Researcher: This site on an exo-alpha-sialidase from the Terrabacteria group mixes charged side chains with a hydrophobic, glycine-rich loop. How does an 82-residue minibinder satisfy both?

Target: MSAKTVRLLVGTKKGLYQIQSDADRKKWTLLEGSYGAPAPIHHASYDPRDGSMYAAINSTWGGSRIEYSRDMGKTWTVSKNPSFPQGSDRTFYQTWHVEPGHAKTPNVIWAGTEPAALWKSLDRGETWELNKALDDQPSRKEWVPGFGGMGLHSIAIDAADPNKMQVGISVGGVYTTNDGGASWTRDNTQVGAPNPTSGETPRPDVFGCIHKLLAHPRVSGVRFMRVHLEVYWRDPGETTWTYRTTGLPTHFGFAAAIHPRDSKTAWCIPLHDTKRTAEDGIAVYKTTDKGATWTRHDQGLPKGAPLESLREGMDNDEFDDVGLYFGTANGDVYASRDEGKSWERIAQYLPYVTSVHAATLE

Starting binder: MGSNYENAMAAMEKVRDYSIKKGDSETLYRVWRKLYNYAETGNVEEFKESITEKELKEFKNVFESQKGYMSEEDIEFFKELM

Here is the predicted structure of the unmutated complex.
């Protein structure tokens, strides 16, 4: 029986890179070559159901698209779409995120794009269909772009029921389906409530600038959400979002991860609210009580360096001692083998990192 | 005098603010996206060649609606691109 390893899929502004661990996650090898350079790769993912990989490629030369690999990234095939239906007034700009479906739906893959739209594949990424119910939402006219455009980037699938999903839109908020995407409800209650630290009146709940929305992969109903200026938590059965920024040093950030088994444990990387970097040195904050309290961890991280971990720059593996990984805008990748207590740099000099996806290989 | 990047970002905020209030959201998003591309290239002629008649009308509507909140530099930037 082969020992577990980790394969990191590192999306950058100049292609996709892969970093492979040994069985102990102590030695890391940057695999030779990149895929898709010079095109930006906003996100890449590994599907543990069949071993396929997916990449969100945003080439000005060849167009923004999805590609898939059946051989661990050695060769890639261009999906036939997504594209808006003939006659649509929308212009397709970028593919943002490709999410493997629930284990109960073995061929289903989901994707999010700019402008914000949800796409479904029934054939393991070969073809894609627009979710019209979301695209036709009356409140869509209230969605606006954030700094990176108006993108759908979080696709949270419930651990128990593949028909229950949430999507995060920047800036459009959270939308929830309970019928597999046939209908949607805006689900922003308490998002954007007055910021208790700054005193600023937040925008109305329709303008939540979602940065990352995570469904717990094993505990139905548990959610952890990183928005532009705040973090939120949701327990099973709740219909509101619980404010969880208290105890963090700042309000702004992107990077977030949730423990793959423990439904009370999560991580985030706070950045300066206005400078958008980690002005006092990058640190990873951990909660073990659903965000009620946060503990700073920075052992092995550079002191005083104004680093950024942006977009989908953080992920975790499935080891018993959960590994954590994040990439930075200056091209570093950091890893932890002890659930965030200590860190090491396992790659450097990559192009601007937009995403890190940790594939646990068995 | 701000950089072309800073001026483009300020204009993108005005387009975004206007679209929240009203206007054609798809047309305004195309204008926003073209300003985003301009922020990266600084190419005035490319921007002017890319913008459609409908988009230019909305860009002018943003200007007229928002100019009371603009600096002189922002006003000059809009006029250059219109």
């Amino acid at each position: 029986m082969s020992a577990k390893t980790v394969r990191l899929l590192v999306g950058t502004k100049k292609g996709l890179y892969q970093i492979q661990s040994d069985a102990d996650r102590k030695k890391w090898t940057l695999l030779e070559g990149s895929y898709g350079a010079p095109a930006p790769i906003h996100h890449a993912s590994y599907d543990p159901r069949d071993g396929s990989m997916y990449a969100a490629i945003n080439s000005t030369w060849g167009g923004s698209r999805i590609e898939y690999s059946r051989d661990m990234g050695k060769t890639w095939t261009v999906s036939k779409n997504p594209s808006f239906p003939q006659g649509s007034d929308r212009t397709f700009y970028q593919t943002w995120h490709v999410e493997p479906g629930h284990a109960k739906t073995p061929n289903v893959i989901w994707a999010g794009t700019e402008p914000a739209a949800l796409w479904k594949s029934l054939d393991r990424g070969e073809t894609w269909e627009l979710n019209k119910a979301l695209d036709d939402q009356p409140s869509r006219k209230e969605w606006v772009p954030g700094f990176g455009g108006m993108g759908l980037h979080s696709i949270a699938i419930d651990a128990a029921d593949p028909n229950k999903m949430q999507v995060g839109i920047s800036v459009g908020g959270v939308y929830t389906t309970n019928d597999g995407g046939a209908s949607w409800t805006r689900d922003n209650t308490q998002v954007g409530a007055p910021n208790p630290t700054s005193g600023e009146t937040p925008r109305p709940d329709v303008f939540g600038c979602i940065h990352k929305l995570l469904a717990h992969p094993r505990v139905s109903g548990v959610r952890f959400m990183r928005v532009h200026l705040e973090v939120y938590w949701r327990d099973p059965g709740e219909t509101t979002w619980t404010y969880r920024t208290t105890g963090l040093p700042t309000h702004f950030g992107f990077a977030a991860a949730i423990h793959p088994r423990d439904s009370k444990t999560a991580w985030c990387i706070p950045l300066h609210d206005t400078k958008r970097t980690a002005e006092d040195g990058i640190a990873v904050y951990k909660t073990t009580d659903k965000g009620a309290t946060w503990t700073r961890h920075d052992q092995g991280l550079p002191k005083g360096a104004p680093l950024e971990s942006l977009r989908e720059g953080m992920d975790n593996d499935e080891f018993d001692d959960v590994g954590l990984y994040f990439g930075t805008a200056n091209g570093d990748v950091y890893a932890s083998r002890d659930e965030g207590k200590s860190w090491e740099r396992i790659a450097q000099y990559l192009p601007y990192v937009t995403s890190v996806h940790a594939a646990t290989l068995e | 005098m701000g950089s072309n990047y800073e001026n483009a970002m300020a204009a993108m905020e005005k387009v975004r603010d206007y679209s929240i209030k009203k206007g054609d959201s798809e047309t305004l998003y195309r204008v926003w996206r073209k300003l985003y591309n301009y922020a990266e290239t600084g190419n005035v002629e490319e921007f002017k060649e890319s913008i459609t008649e409908k988009e230019l009308k909305e860009f002018k509507n943003v200007f007229e609606s928002q100019k009371g909140y603009m600096s002189e530099e922002d006003i000059e930037f809009f006029k250059e691109l219109m």

Modeller: Its first helix lies against that loop, while its second also meets the charges. All structures and binding effects here are computed, not measured.

Researcher: The first step is Glu26Asp in helix 2, where glutamate forms salt bridges with target Arg90 and Arg140. Is it predicted to strengthen or weaken binding?

Modeller: Predicted to strengthen it, making this the current lead. Aspartate keeps only the Arg90 bridge and sits near the target's like-charged Asp89, which gains a bridge to binder Lys54. That pairing may compensate.

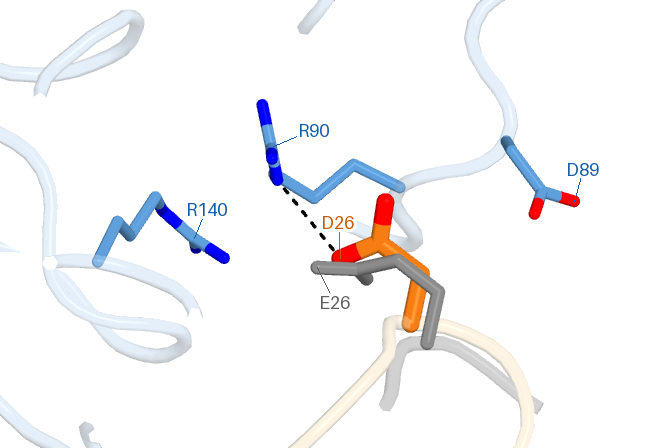
Glu26Asp beside target Asp89, Arg90 and Arg140, with the old side chain gray, the new orange and target residues blue. The close-ups each come from a single predicted structure, whose polar contacts are dashed; the description keeps to bonds found in a majority of the models.

Researcher: In helix 2, Arg33 rests on target Tyr93 and pairs with Glu114, while Tyr36 grazes target Phe147. Arg33Lys with Tyr36Trp: keep, cut or indifferent?

Modeller: Indifferent; predicted binding is flat, so the lead stays. Lysine preserves both contacts, probably because it retains the charge. Tryptophan lies against target Phe147 and Gly148, but contacts elsewhere are lost.

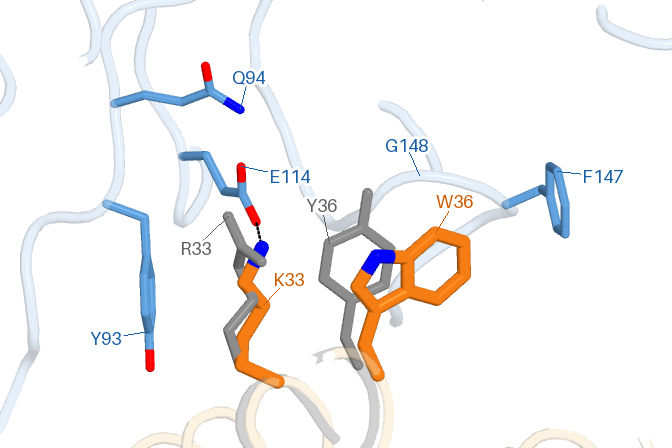
Arg33Lys and Tyr36Trp with target Tyr93, Glu114, Phe147 and Gly148.

Researcher: What does Arg33Asn, replacing that same partner of target Glu114, do to affinity?

Modeller: Lowers it sharply in the prediction, leaving no reliable binding pose. Asparagine is short and neutral, so it presumably cannot replace the salt bridge.

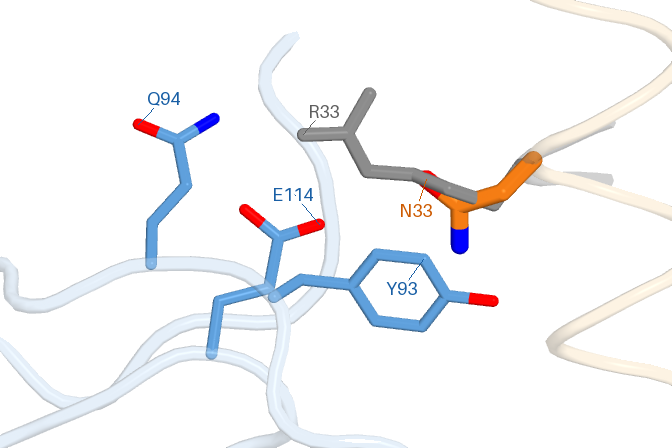
Arg33Asn with target Tyr93, Gln94 and Glu114.

Researcher: Arg16 in helix 1 touches target Val144 and Pro145. Tyr29 in helix 2 nestles among target Tyr93, Pro115 and Pro145, hydrogen-bonding to Glu114 and the Met150 backbone. Is Arg16Met with Tyr29Phe bad news?

Modeller: Yes, predicted binding suffers greatly, and the binder cannot be placed with confidence. Both swaps remove hydrogen-bonding groups, a plausible cause, but neither can be blamed alone.

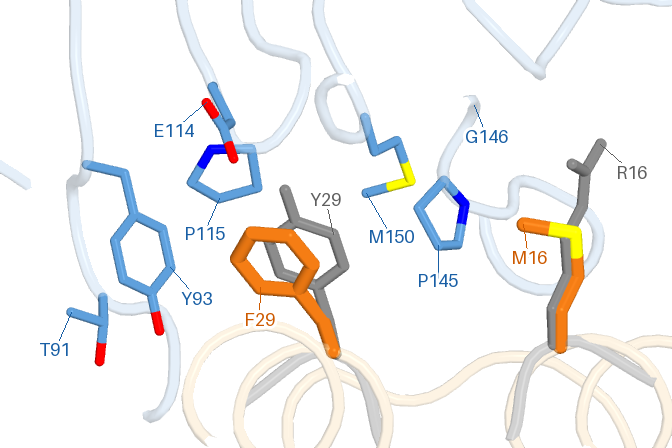
Tyr29Phe and Arg16Met laid onto the earlier pose, with target Tyr93, Glu114, Pro145 and Met150.

Researcher: Assume Arg33His replaces the arginine against target Tyr93 and Glu114. Is binding predicted to drop?

Modeller: Yes, predicted to drop. Histidine still touches Tyr93, but offers Glu114 a hydrogen bond, probably a poorer substitute for the salt bridge.

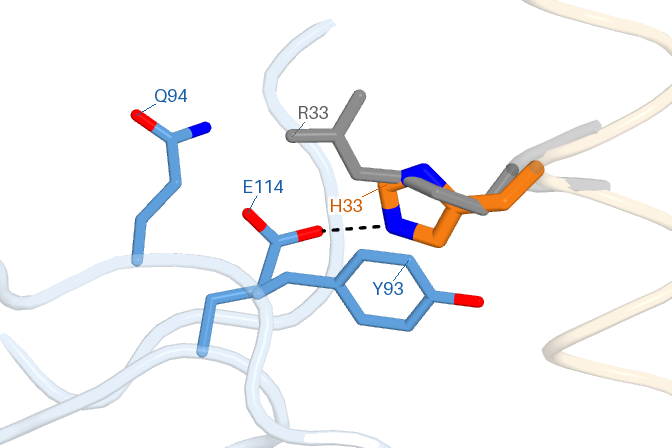
Arg33His with target Tyr93, Gln94 and Glu114.

Researcher: Does Arg33Phe, facing those same target residues, strengthen or weaken binding?

Modeller: It is predicted to weaken it greatly, with no dependable pose. A ring might suit target Tyr93, but cannot answer the charge on Glu114.

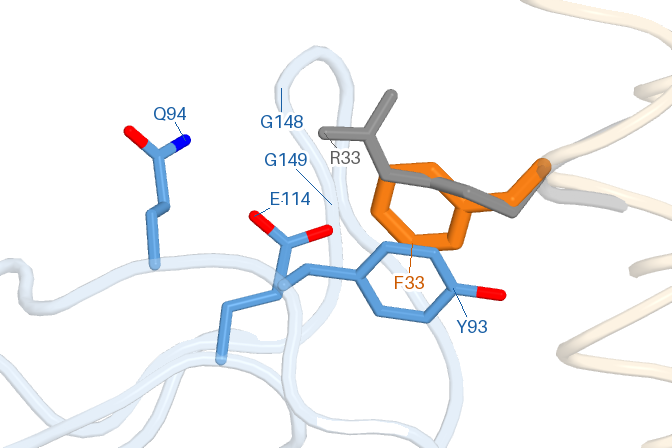
Arg33Phe laid onto the earlier pose, with target Tyr93, Gln94 and Glu114.

Researcher: Ser19 in helix 1 only brushes target Val144, as binder Tyr36 does target Phe147. Your call on Ser19Met with Tyr36Lys?

Modeller: Keep; predicted binding improves greatly, and both enter the current lead. Met19 finds no consistent contact, and Lys36 only skims target Phe147 and Gly148. Binder Ile20 now meets target Pro145, and binder Lys21 meets target Glu142 and Val144. The benefit may be indirect, and neither swap earns sole credit.

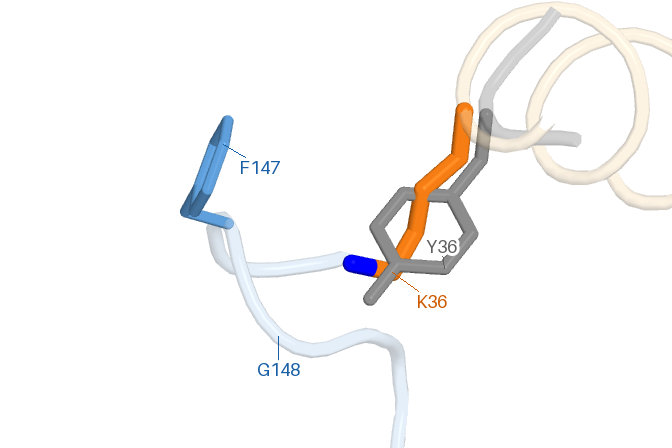
Tyr36Lys with target Phe147 and Gly148.

Researcher: Asp24, in a binder loop, sits near the negative charge of target Asp89. What does Asp24Ser do to affinity?

Modeller: Raises it, as modelled, so this becomes the current lead. Serine settles against target Lys141 with a backbone-to-backbone hydrogen bond, and also bonds to the Trp143 backbone. Removing repulsion probably helps the loop seat.

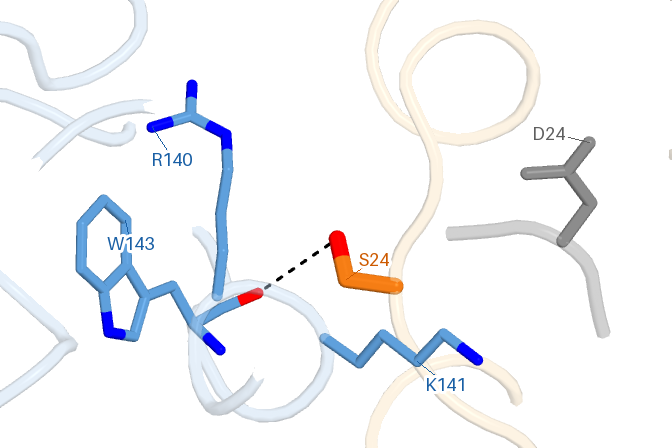
Asp24Ser with target Arg140, Lys141 and Trp143, the old binder laid onto the new pose.

Researcher: Ile20 in helix 1 now grazes target Val144. Arg30 in helix 2 touches target Thr91 and holds Asp89 by a salt bridge and a backbone hydrogen bond. Is Ile20Arg with Arg30Tyr bad news?

Modeller: Yes, predicted binding suffers. Arg20 leans on target Val144, while Tyr30 contacts target Arg90, Thr91 and Tyr93 and bonds to the Thr91 backbone. Losing the grip on Asp89 may outweigh those gains, though this step cannot separate the swaps.

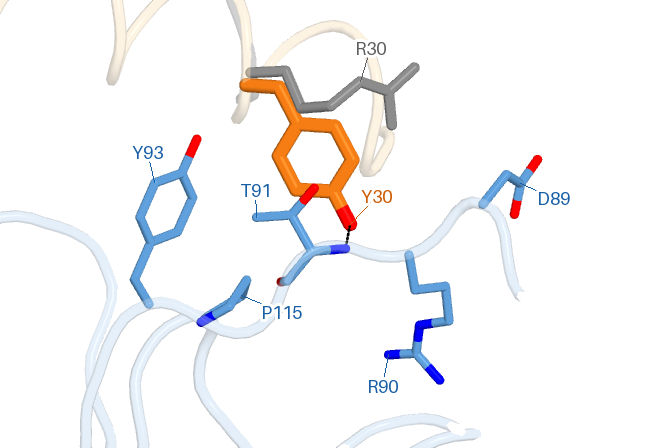
Arg30Tyr with target Asp89, Arg90, Thr91 and Tyr93.

Researcher: Suppose Arg33Pro replaces the arginine contacting target Tyr93 and Glu114. Does binding drop?

Modeller: Yes, it is predicted to drop steeply, and no trustworthy pose emerges. Proline removes the charge and probably distorts helix 2 as well.

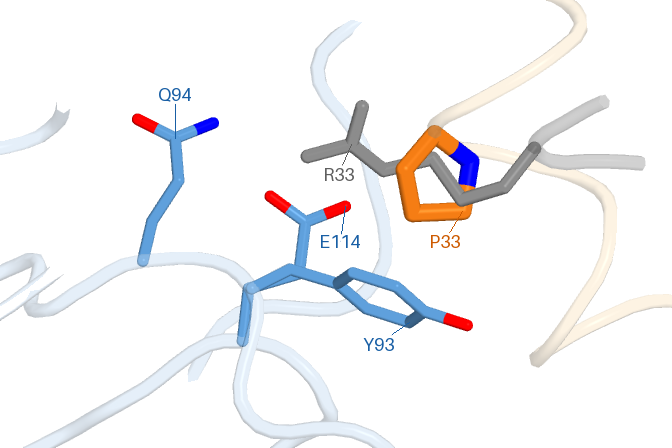
Arg33Pro with target Tyr93, Gln94 and Glu114.

Researcher: Tyr29Met changes the residue hydrogen-bonded to target Glu114 and Met150. Stronger or weaker?

Modeller: Predicted to be weaker. Methionine still touches target Pro145 and Met150, but loses both hydrogen bonds and the packing against Tyr93, Glu114 and Pro115. This spot seems to suit a ring with a polar tip.

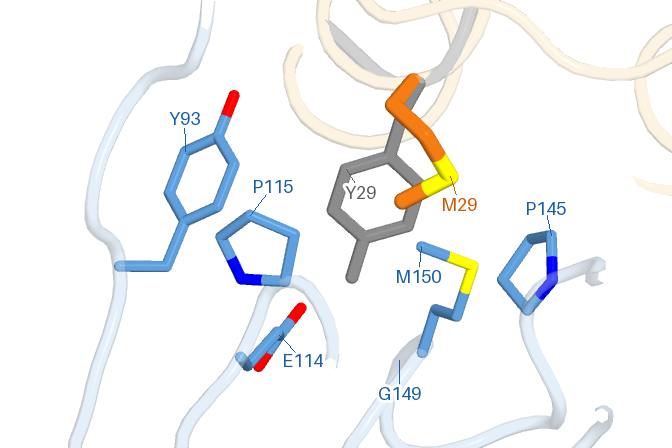
Tyr29Met with target Tyr93, Glu114, Pro115, Pro145 and Met150.

Researcher: In helix 1, Met9 lies against target Phe147, and Met19 now against target Val144 and Pro145. Met9Trp with Met19Arg: keep, cut or indifferent?

Modeller: Cut; computed binding is far worse. Trp9 retains its contact, while Arg19 touches target Val144 and bonds to the Trp143 backbone. Binder Ser24 loses its own bond there, which may contribute, but the contacts hardly explain so large a fall.

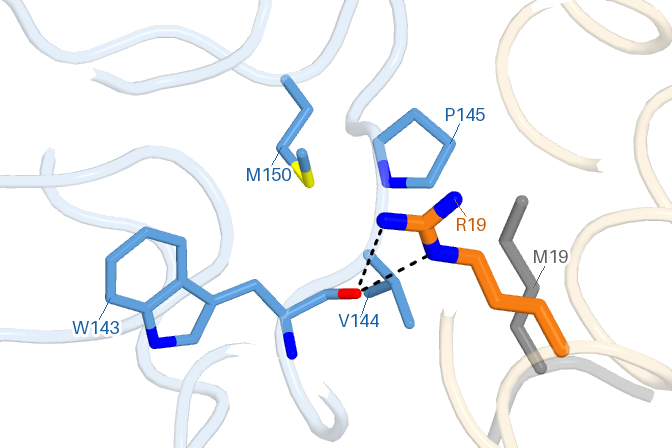
Met19Arg with target Trp143, Val144, Pro145 and Met150.

Researcher: What does Met19Phe alone do to affinity, replacing the methionine on target Val144 and Pro145?

Modeller: Lowers it, by prediction. Phenylalanine makes no lasting target contact, perhaps because a rigid ring fits this loop less readily than a flexible chain.

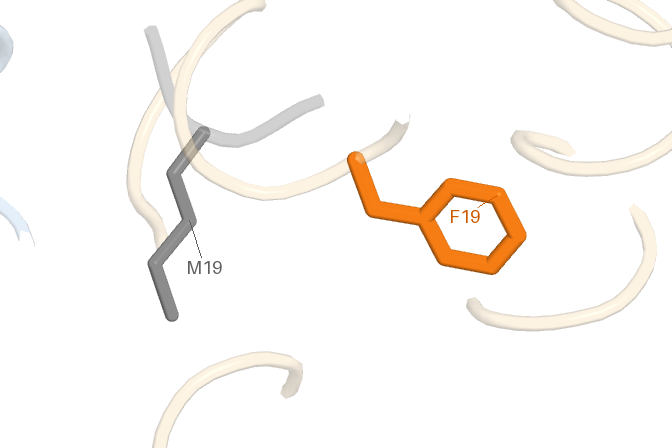
Met19Phe, the old binder laid onto the new pose, with no target residue close enough to draw.

Researcher: Is Ile20Val bad news, given isoleucine's light contact with target Val144?

Modeller: No, the prediction is neutral, and the lead keeps isoleucine. Valine grazes the same residue, so the missing carbon probably contributes little.

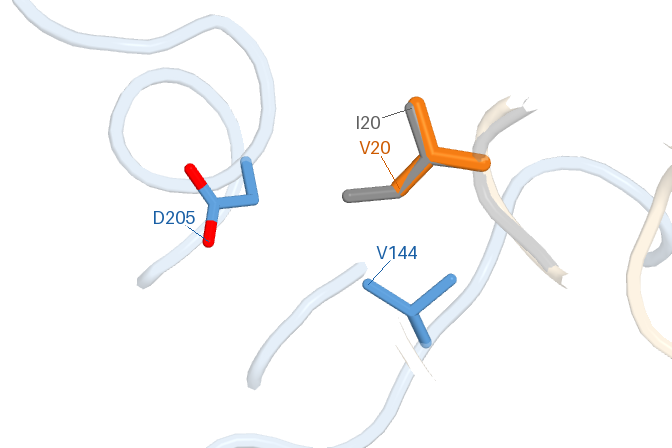
Ile20Val with target Val144 and Asp205.

Researcher: Assume Met19Arg and Tyr29Arg together, replacing the methionine on target Val144 and Pro145 and the tyrosine bonded to target Glu114 and Met150. Is binding predicted to drop?

Modeller: Yes, predicted to drop heavily, with no credible pose. Arginine could in principle pair with Glu114, but may not reproduce the ring's packing. Either swap could be responsible.

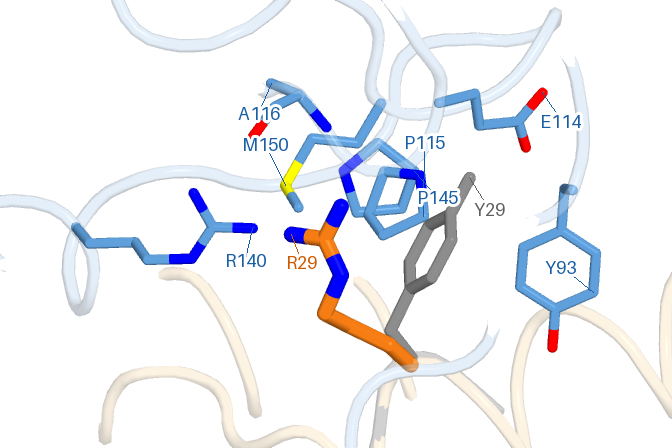
Tyr29Arg laid onto the earlier pose, with target Tyr93, Glu114, Arg140, Pro145 and Met150.

Researcher: Which design ranks highest overall?

Modeller: The one carrying Ser19Met, Asp24Ser, Glu26Asp and Tyr36Lys. Its predicted binding is far better than the start's, with a confidently modelled interface.

Final binder: MGSNYENAMAAMEKVRDYMIKKGSSDTLYRVWRKLKNYAETGNVEEFKESITEKELKEFKNVFESQKGYMSEEDIEFFKELM

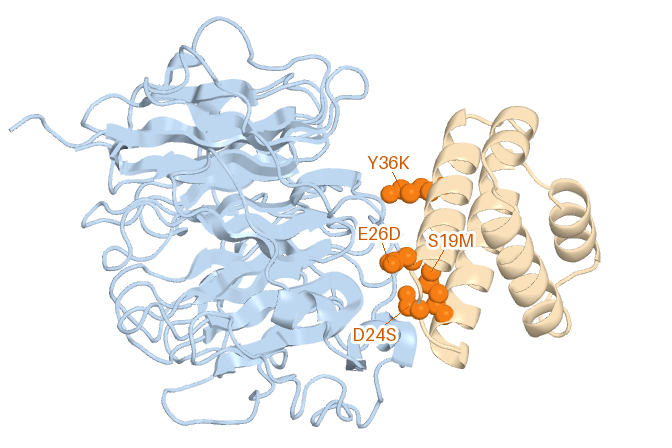
The whole final complex, target pale blue and binder pale orange, with side chains that differ from the start as orange spheres.

Researcher: So what does this target want from a binder?

Modeller: The predictions favor Tyr29 and a long, positive side chain at 33, both engaging target Tyr93 and Glu114. Nearby, binder Arg30 and Lys54 pair with target Asp89, and binder Asp26 with target Arg90. Binder Met9, Arg16, Met19 and Trp32 cover the hydrophobic loop, while small, neutral Ser24 bonds to its backbone. Binder Lys36 ends up bonded to the target's Gly148 backbone, though its own contribution is not isolated.

They disfavor short, aromatic or helix-breaking residues at binder position 33, replacing the tyrosine at 29, negative charge at 24 and phenylalanine at 19. Arginine at 19 and tyrosine at 30 also look risky, but only on evidence from paired swaps.